Student: The target is a FlgN family protein from Peptostreptococcaceae incertae sedis, possibly just one domain: MDKHITTLMDISEKKHILLLEIYELTKLQESYIKNEDDNSLLDIIQKKQTRIDEINDLDKQFYDLYSKLKKELGVDSLEDIKGDYPKLKKLKNIVSDIMFVLEKISILEKENEKKLKIEMDKIKTQMKSINTTIKANKGYNTKYNYVQGIFVDNKK

The starting binder is a nanobody, numbered sequentially along its chain: QVQLQESGGGLVQAGDSLRLSCAASGRTLSLAVMGWFRQAPGKEREFVAGIKLVYGNTHYADFVKGRFTISRDNVKNTVYLQMNSLKPEDTAVYYCAAARLFGNIESPEDYDYWGQGTQVTVSS

Structure prediction before any mutation:
């Protein structure tokens, strides 16, 4: 039990660090949108996707171990465990820190999406030619589809 | 919550050294960055030095390059600013600050917690 909680803490600490890095990259992305630096935007998206993939692996490991531990302890949630367990309190605090960083990333992503739409609308108004079409890299998510929609092969 | 307590300020002569300390207490494991800022009378608060706590990476304002060193001890809850070759223009209140995110390390707006400040006075 105690070894399993320590492993859950280690997984959570790694996820927290990866999310701090994603936050930093997302904040840098704001600058590249303003400067209309498409190559730097594509580079940032790839660096974020690498970290998202690592988080997905960590989430799978966490879920598997968390489910095993709940079954061994006969509880529906580790929060149902009565008593003063310092390691469980630390795990809860790390999860809370993760949720805080996720919220901040979500706010920045929403702001970046708005700014990118404004910049794409300005380009569309000022230009008649279609820029070089850029296919999405592996793992590109739907949040950035309207950027790629301008460069998609619709009219080739 | 995090509380920050600076110490080590004082009156010194030009050319002297001082070491500032900042002790953090509370939920210190949530901290990602700690840094030092200073404010001289009639001026805006300006970045001096910062450190990413996970990585140990340091960053310095251009005006202090080579004279000041930011460091942390193995406890992770205390950072230091070693100030060498002090000049009268270094006279200011020095503030410790901490952040939960990897924001812009030079921007005071990206820091969540602030100390009360410690006065450093450098006479000619």

Where does it sit?

Tutor: Against a helical surface formed by target residues between Glu13 and Lys27 and between Asn93 and Lys104. All structures and mutation effects here are computed rather than measured. Each variant is compared with the reference, the best design so far, and mutations always refer to the binder.

Student: How does L101Y alter recognition of the target?

Tutor: Predicted recognition worsens sharply. In CDR3, Leu101 nestles against the target's Tyr23, Phe100, Val101 and Lys104. With tyrosine there is no reliable pose, perhaps because its ring is too large for that mostly hydrophobic spot.

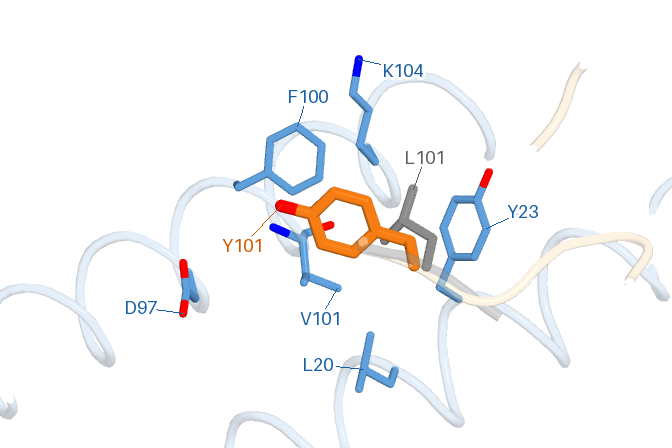
L101Y overlaid on the reference pose near target Tyr23, Phe100, Val101 and Lys104, with the old side chain gray, the new one orange and target residues blue. These views use one predicted model apiece and draw its polar contacts as dashes; the text follows the consensus of the predictions, so the two can differ.

Student: Does F102R push affinity up or down?

Tutor: Far down, by prediction. Phe102, also in CDR3, rests against the target's Leu20 and Glu24. Arginine might pair with the glutamate, but the placement becomes uncertain, suggesting that the ring's packing matters more.

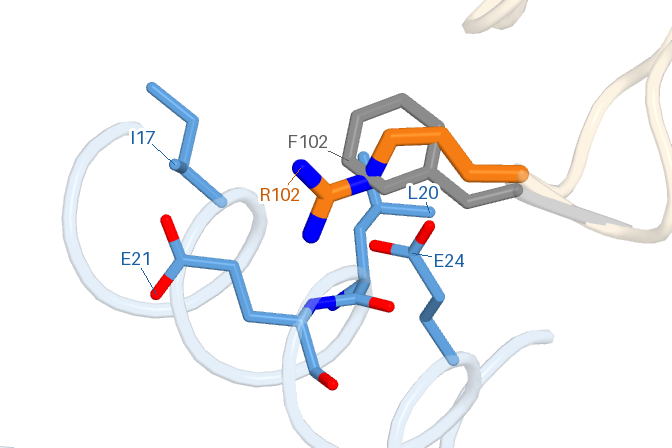
F102R overlaid on the reference pose near target Leu20, Glu21 and Glu24.

Student: Would S30Q with V54A be worth keeping?

Tutor: No, predicted binding declines steeply. Ser30 in CDR1 only grazes the target's Asp97, while Val54 in CDR2 leans on its Ile17. No convincing complex forms, and neither mutation can be singled out.

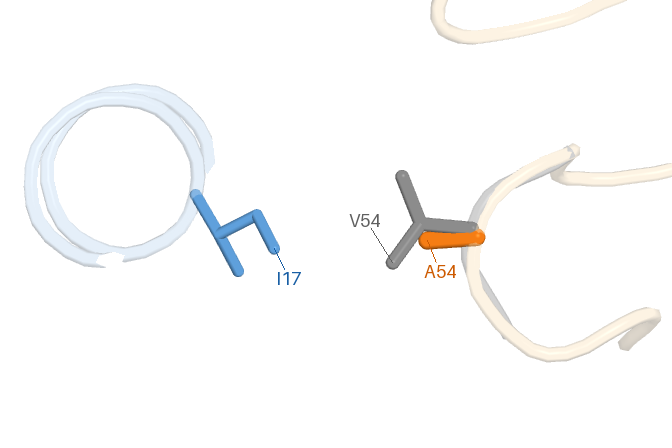
V54A overlaid on the reference pose beside target Ile17.

Student: What do K52R and R100H together do to recognition?

Tutor: It becomes much worse in the model. Lys52 in CDR2 forms a salt bridge with the target's Glu24, and Arg100 in CDR3 lies against its Phe100. Either the reshaped positive group at 52 or the shorter side chain at 100 could explain why no dependable pose remains.

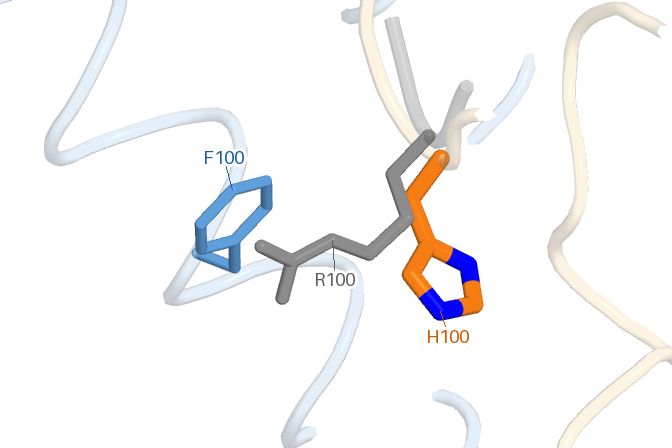
R100H overlaid on the reference pose beside target Phe100.

Student: Which way does K52S move affinity?

Tutor: Steeply down, as computed, with no settled pose. Serine is short and neutral, so it cannot replace the salt bridge to the target's Glu24, which appears to be an anchor.

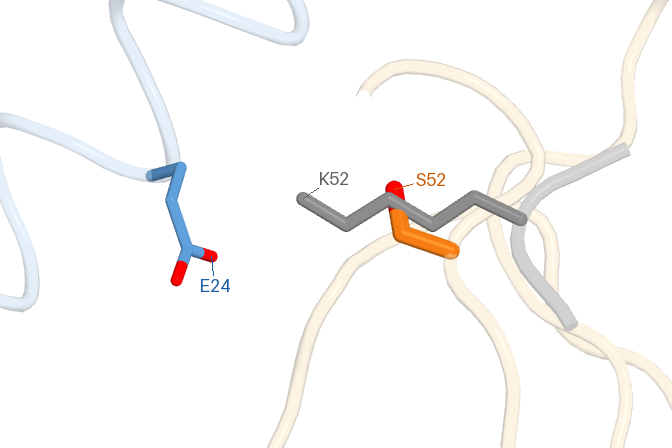
K52S beside target Glu24.

Student: Is D110Q worth adopting?

Tutor: No, modelled binding falls a long way. Asp110 in CDR3 pairs with the target's Lys27. Glutamine is longer and uncharged, and the binder loses its defined position, though that need not be due to the bridge alone.

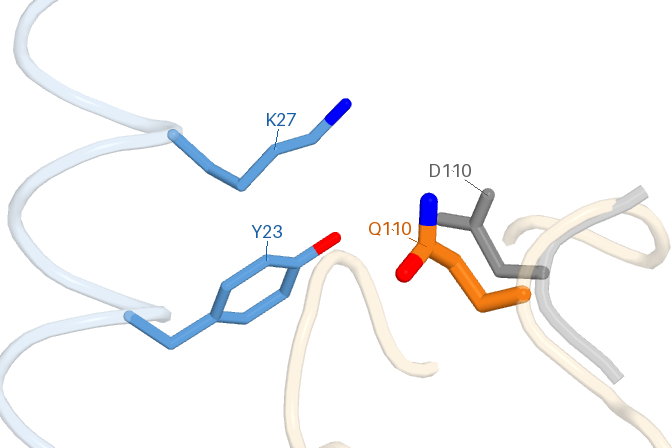
D110Q near target Tyr23 and Lys27.

Student: How does recognition respond to F102W?

Tutor: It is predicted to worsen greatly, leaving no trustworthy pose. Tryptophan is still aromatic, but its double ring may not fit where phenylalanine meets the target's Leu20 and Glu24.

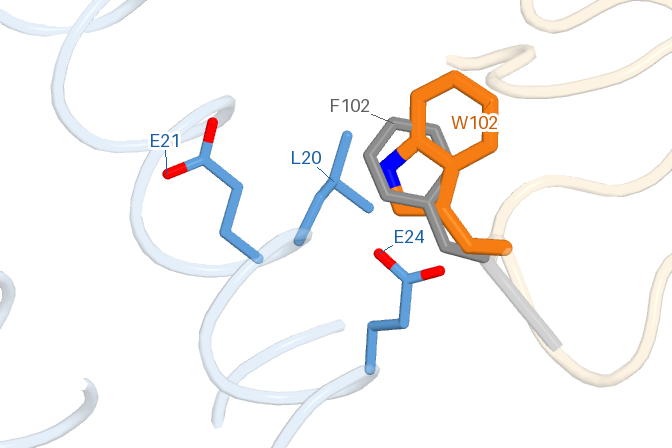
F102W overlaid on the reference pose near target Leu20, Glu21 and Glu24.

Student: What is your view of Y55N with F102Y: affinity up or down?

Tutor: Predicted affinity goes up, and this becomes the reference. Tyr102 keeps the packing on the target's Leu20 and Glu24, its hydroxyl plausibly suiting the acidic surroundings. In CDR2, Asn55 gives up Tyr55's hydrogen bond to target Glu21 and finds no lasting partner. Asp110's bridge to target Lys27 also disappears. These contacts don't explain the gain, and neither mutation can take sole credit.

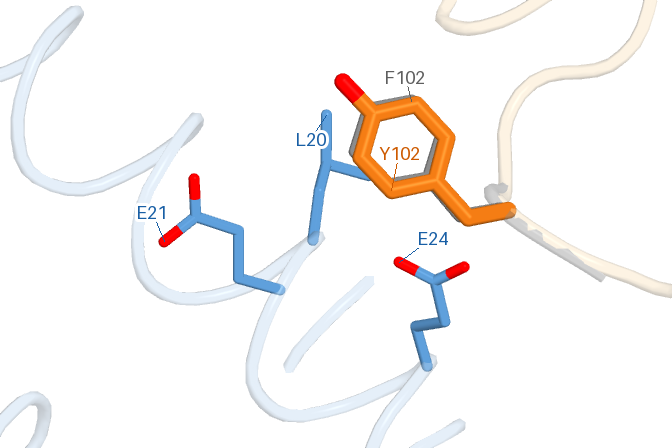
F102Y near target Leu20, Glu21 and Glu24.

Student: Would R100A be worth keeping?

Tutor: No, computed binding drops heavily and the pose becomes unreliable. Arginine offers a long chain and a flat charged end to the ring of the target's Phe100, and alanine presumably cannot cover it.

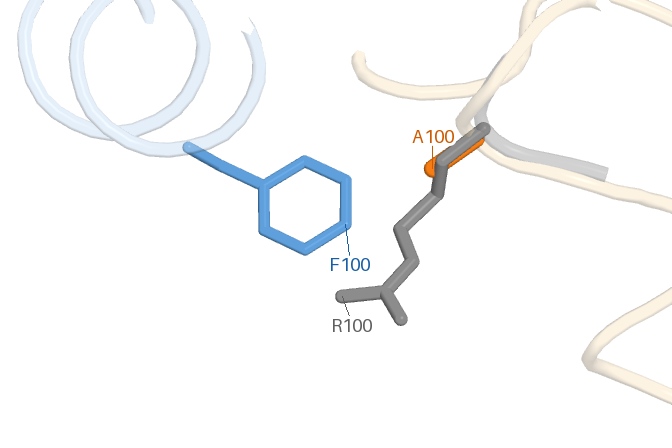
R100A overlaid on the reference pose beside target Phe100.

Student: How does D110A affect recognition?

Tutor: The prediction is much worse, with no clear placement. Asp110 has no persistent target contact in this reference, so direct contacts don't account for it. It may support the shape of CDR3 or provide a useful charge near the target's Lys27.

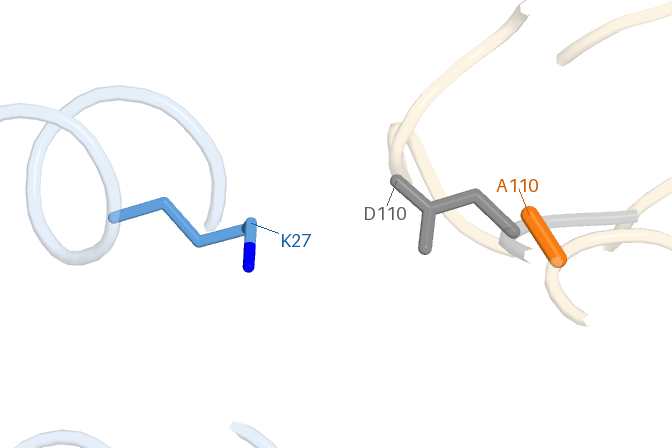
D110A near target Lys27.

Student: Do R27E and D110S raise or lower affinity?

Tutor: They lower predicted affinity drastically, and no firm pose emerges. Arg27 in CDR1 forms a salt bridge with the target's Asp97, touches its Asn93 and hydrogen-bonds to that residue's backbone. Glutamate would probably repel Asp97, but losing the binder's Asp110 is already costly, so the blame stays unassigned.

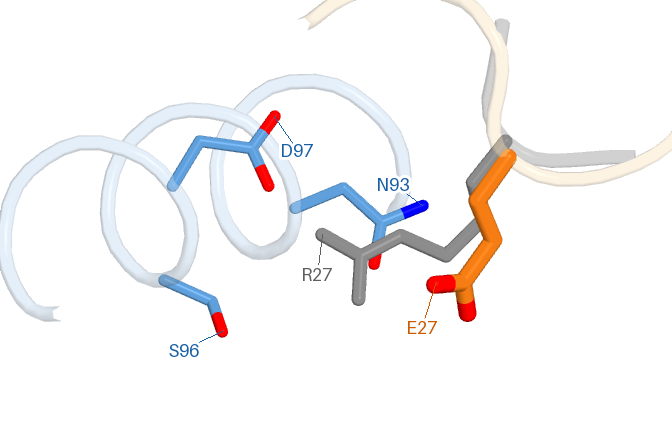
R27E overlaid on the reference pose near target Asn93, Ser96 and Asp97.

Student: Should S30D with L101P be adopted?

Tutor: No, expected binding declines severely, without a credible pose. Ser30 brushes the target's His16 and Asp97, so aspartate would bring like charges together. Proline removes Leu101's hydrophobic reach and constrains the loop. Either could be responsible.

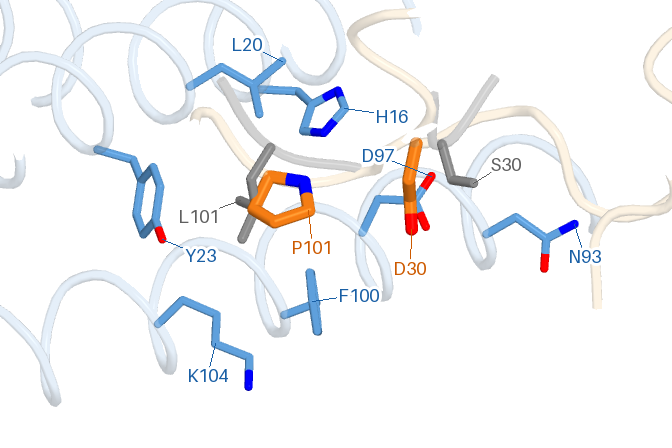
L101P and S30D overlaid on the reference pose near target His16, Tyr23, Asp97 and Phe100.

Student: How do K52R and Y102R change recognition?

Tutor: Modelled recognition deteriorates badly, and the pose is uncertain. Both Lys52's bridge to the target's Glu24 and Tyr102's packing on its Leu20 and Glu24 are at stake. The result echoes F102R, so it says little about K52R itself.

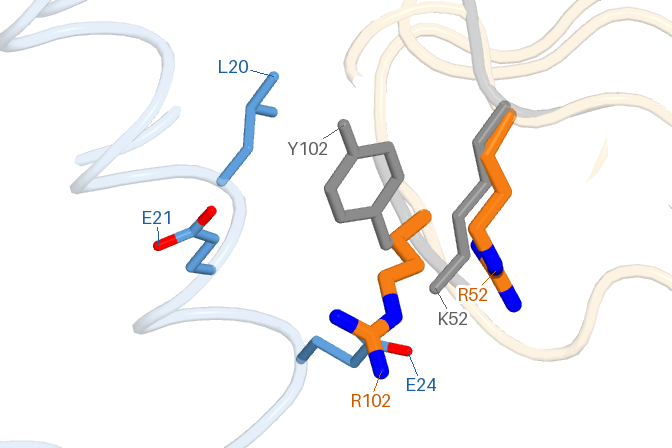
Y102R and K52R overlaid on the reference pose near target Leu20, Glu21 and Glu24.

Student: Does L29H send affinity up or down?

Tutor: Up, by prediction, giving a new reference. Leu29 in CDR1 only skims the target's His16 and Asp97. His29 sits against target Asn93 and hydrogen-bonds to Asp97, so a polar ring seems better suited here, even though the binder's Arg27 loses its contacts with Asn93.

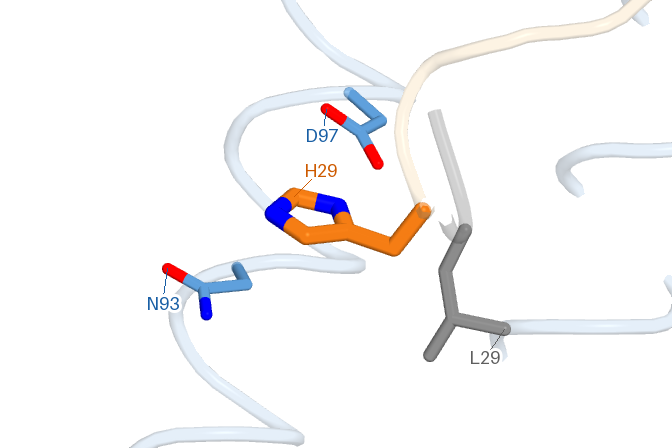
L29H near target Asn93 and Asp97.

Student: Would V54A alone be worth keeping?

Tutor: Yes, predicted binding improves, and it joins the reference. Ala54 still touches the target's Ile17, but CDR1's contacts shift. Arg27 regains its hold on target Asn93, Ser30's backbone hydrogen-bonds to target Asp97, and His29 loses both its new contacts. The smaller side chain may let the binder settle differently.

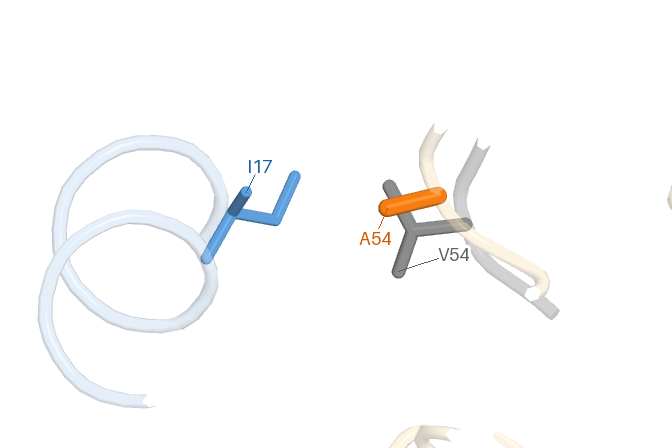
V54A beside target Ile17.

Student: What does S30Q do to recognition now?

Tutor: Predicted recognition is essentially unchanged, so Ser30 stays. Gln30 trades the backbone hydrogen bond for packing against the target's Asp97. S30Q with V54A is very damaging in the starting design yet tolerated here, which suggests that the mutations at 29, 55 and 102 change what the binder can accommodate.

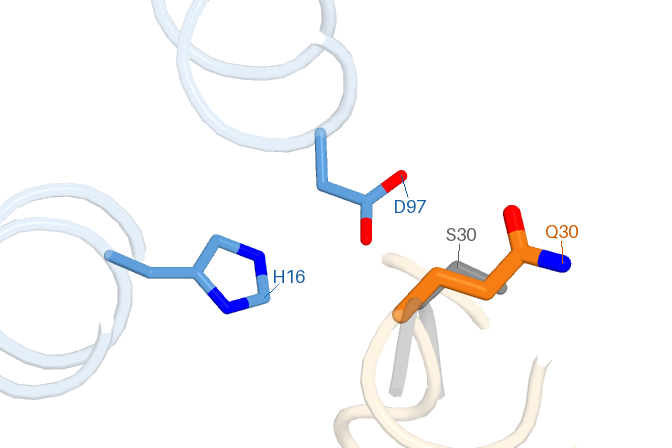
S30Q near target His16 and Asp97.

Student: And Y102S with G103S: affinity up or down?

Tutor: Far down, as modelled. Tyr102 by now covers the target's Leu20, Glu21 and Glu24, whereas Ser102 hardly reaches Glu24. Next door in CDR3, Ser103 presses on target Tyr23 and Lys27, which Gly103 only grazes. Losing the ring is the likely cost, though losing glycine's flexibility could contribute.

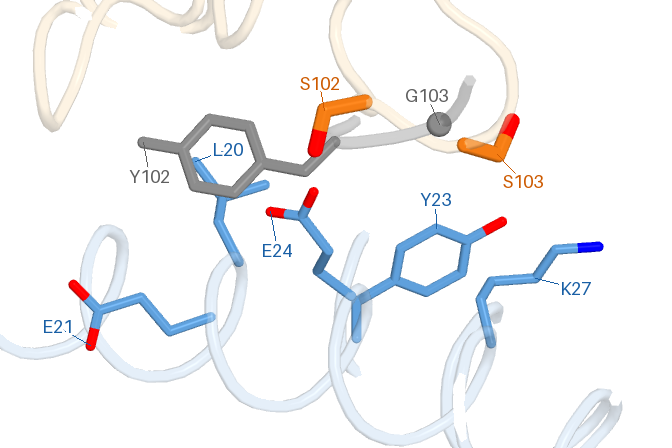
Y102S and G103S near target Leu20, Glu21, Tyr23, Glu24 and Lys27.

Student: Which design is best overall?

Tutor: The one carrying L29H, V54A, Y55N and F102Y. It has a confidently modelled interface and is predicted to bind far better than the start: QVQLQESGGGLVQAGDSLRLSCAASGRTHSLAVMGWFRQAPGKEREFVAGIKLANGNTHYADFVKGRFTISRDNVKNTVYLQMNSLKPEDTAVYYCAAARLYGNIESPEDYDYWGQGTQVTVSS

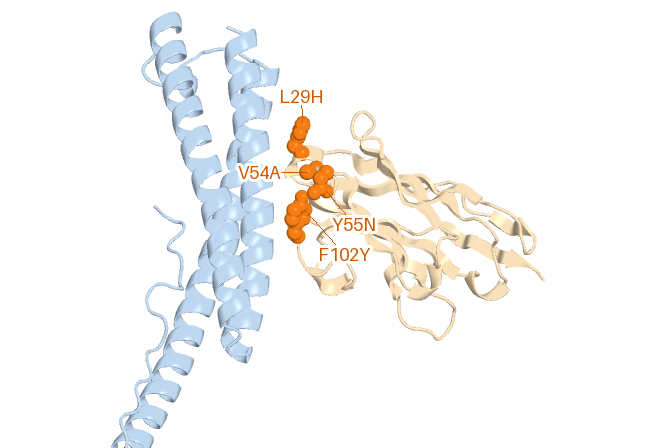
The final complex, with the target pale blue, the binder pale orange and side chains that differ from the start as orange spheres.

Student: So what does this target want from a binder?

Tutor: The predictions favor a closely fitted CDR3: a long Arg100 against the target's Phe100, an aliphatic Leu101 among its Tyr23, Phe100, Val101 and Lys104, and a single aromatic ring at 102, tyrosine in the best design, over its Leu20 and Glu24.

Around that core they favor positive side chains facing the target's acids, with Lys52 at Glu24 and Arg27 at Asp97. Small hydrophobic residues complete the fit, Ala32 on target Leu20 and Ala54 on target Ile17. Histidine is preferred to leucine at 29 and aspartate is worth retaining at 110, although neither holds a steady final contact. Position 30 accepts serine or glutamine in this background.

The predictions argue against tyrosine at 101, arginine or tryptophan at 102, trimming Lys52 or Arg100, and replacing Asp110. Proline at 101, serine at 102 and acidic residues facing the target's Asp97 also look best avoided, though that evidence comes only from paired mutations.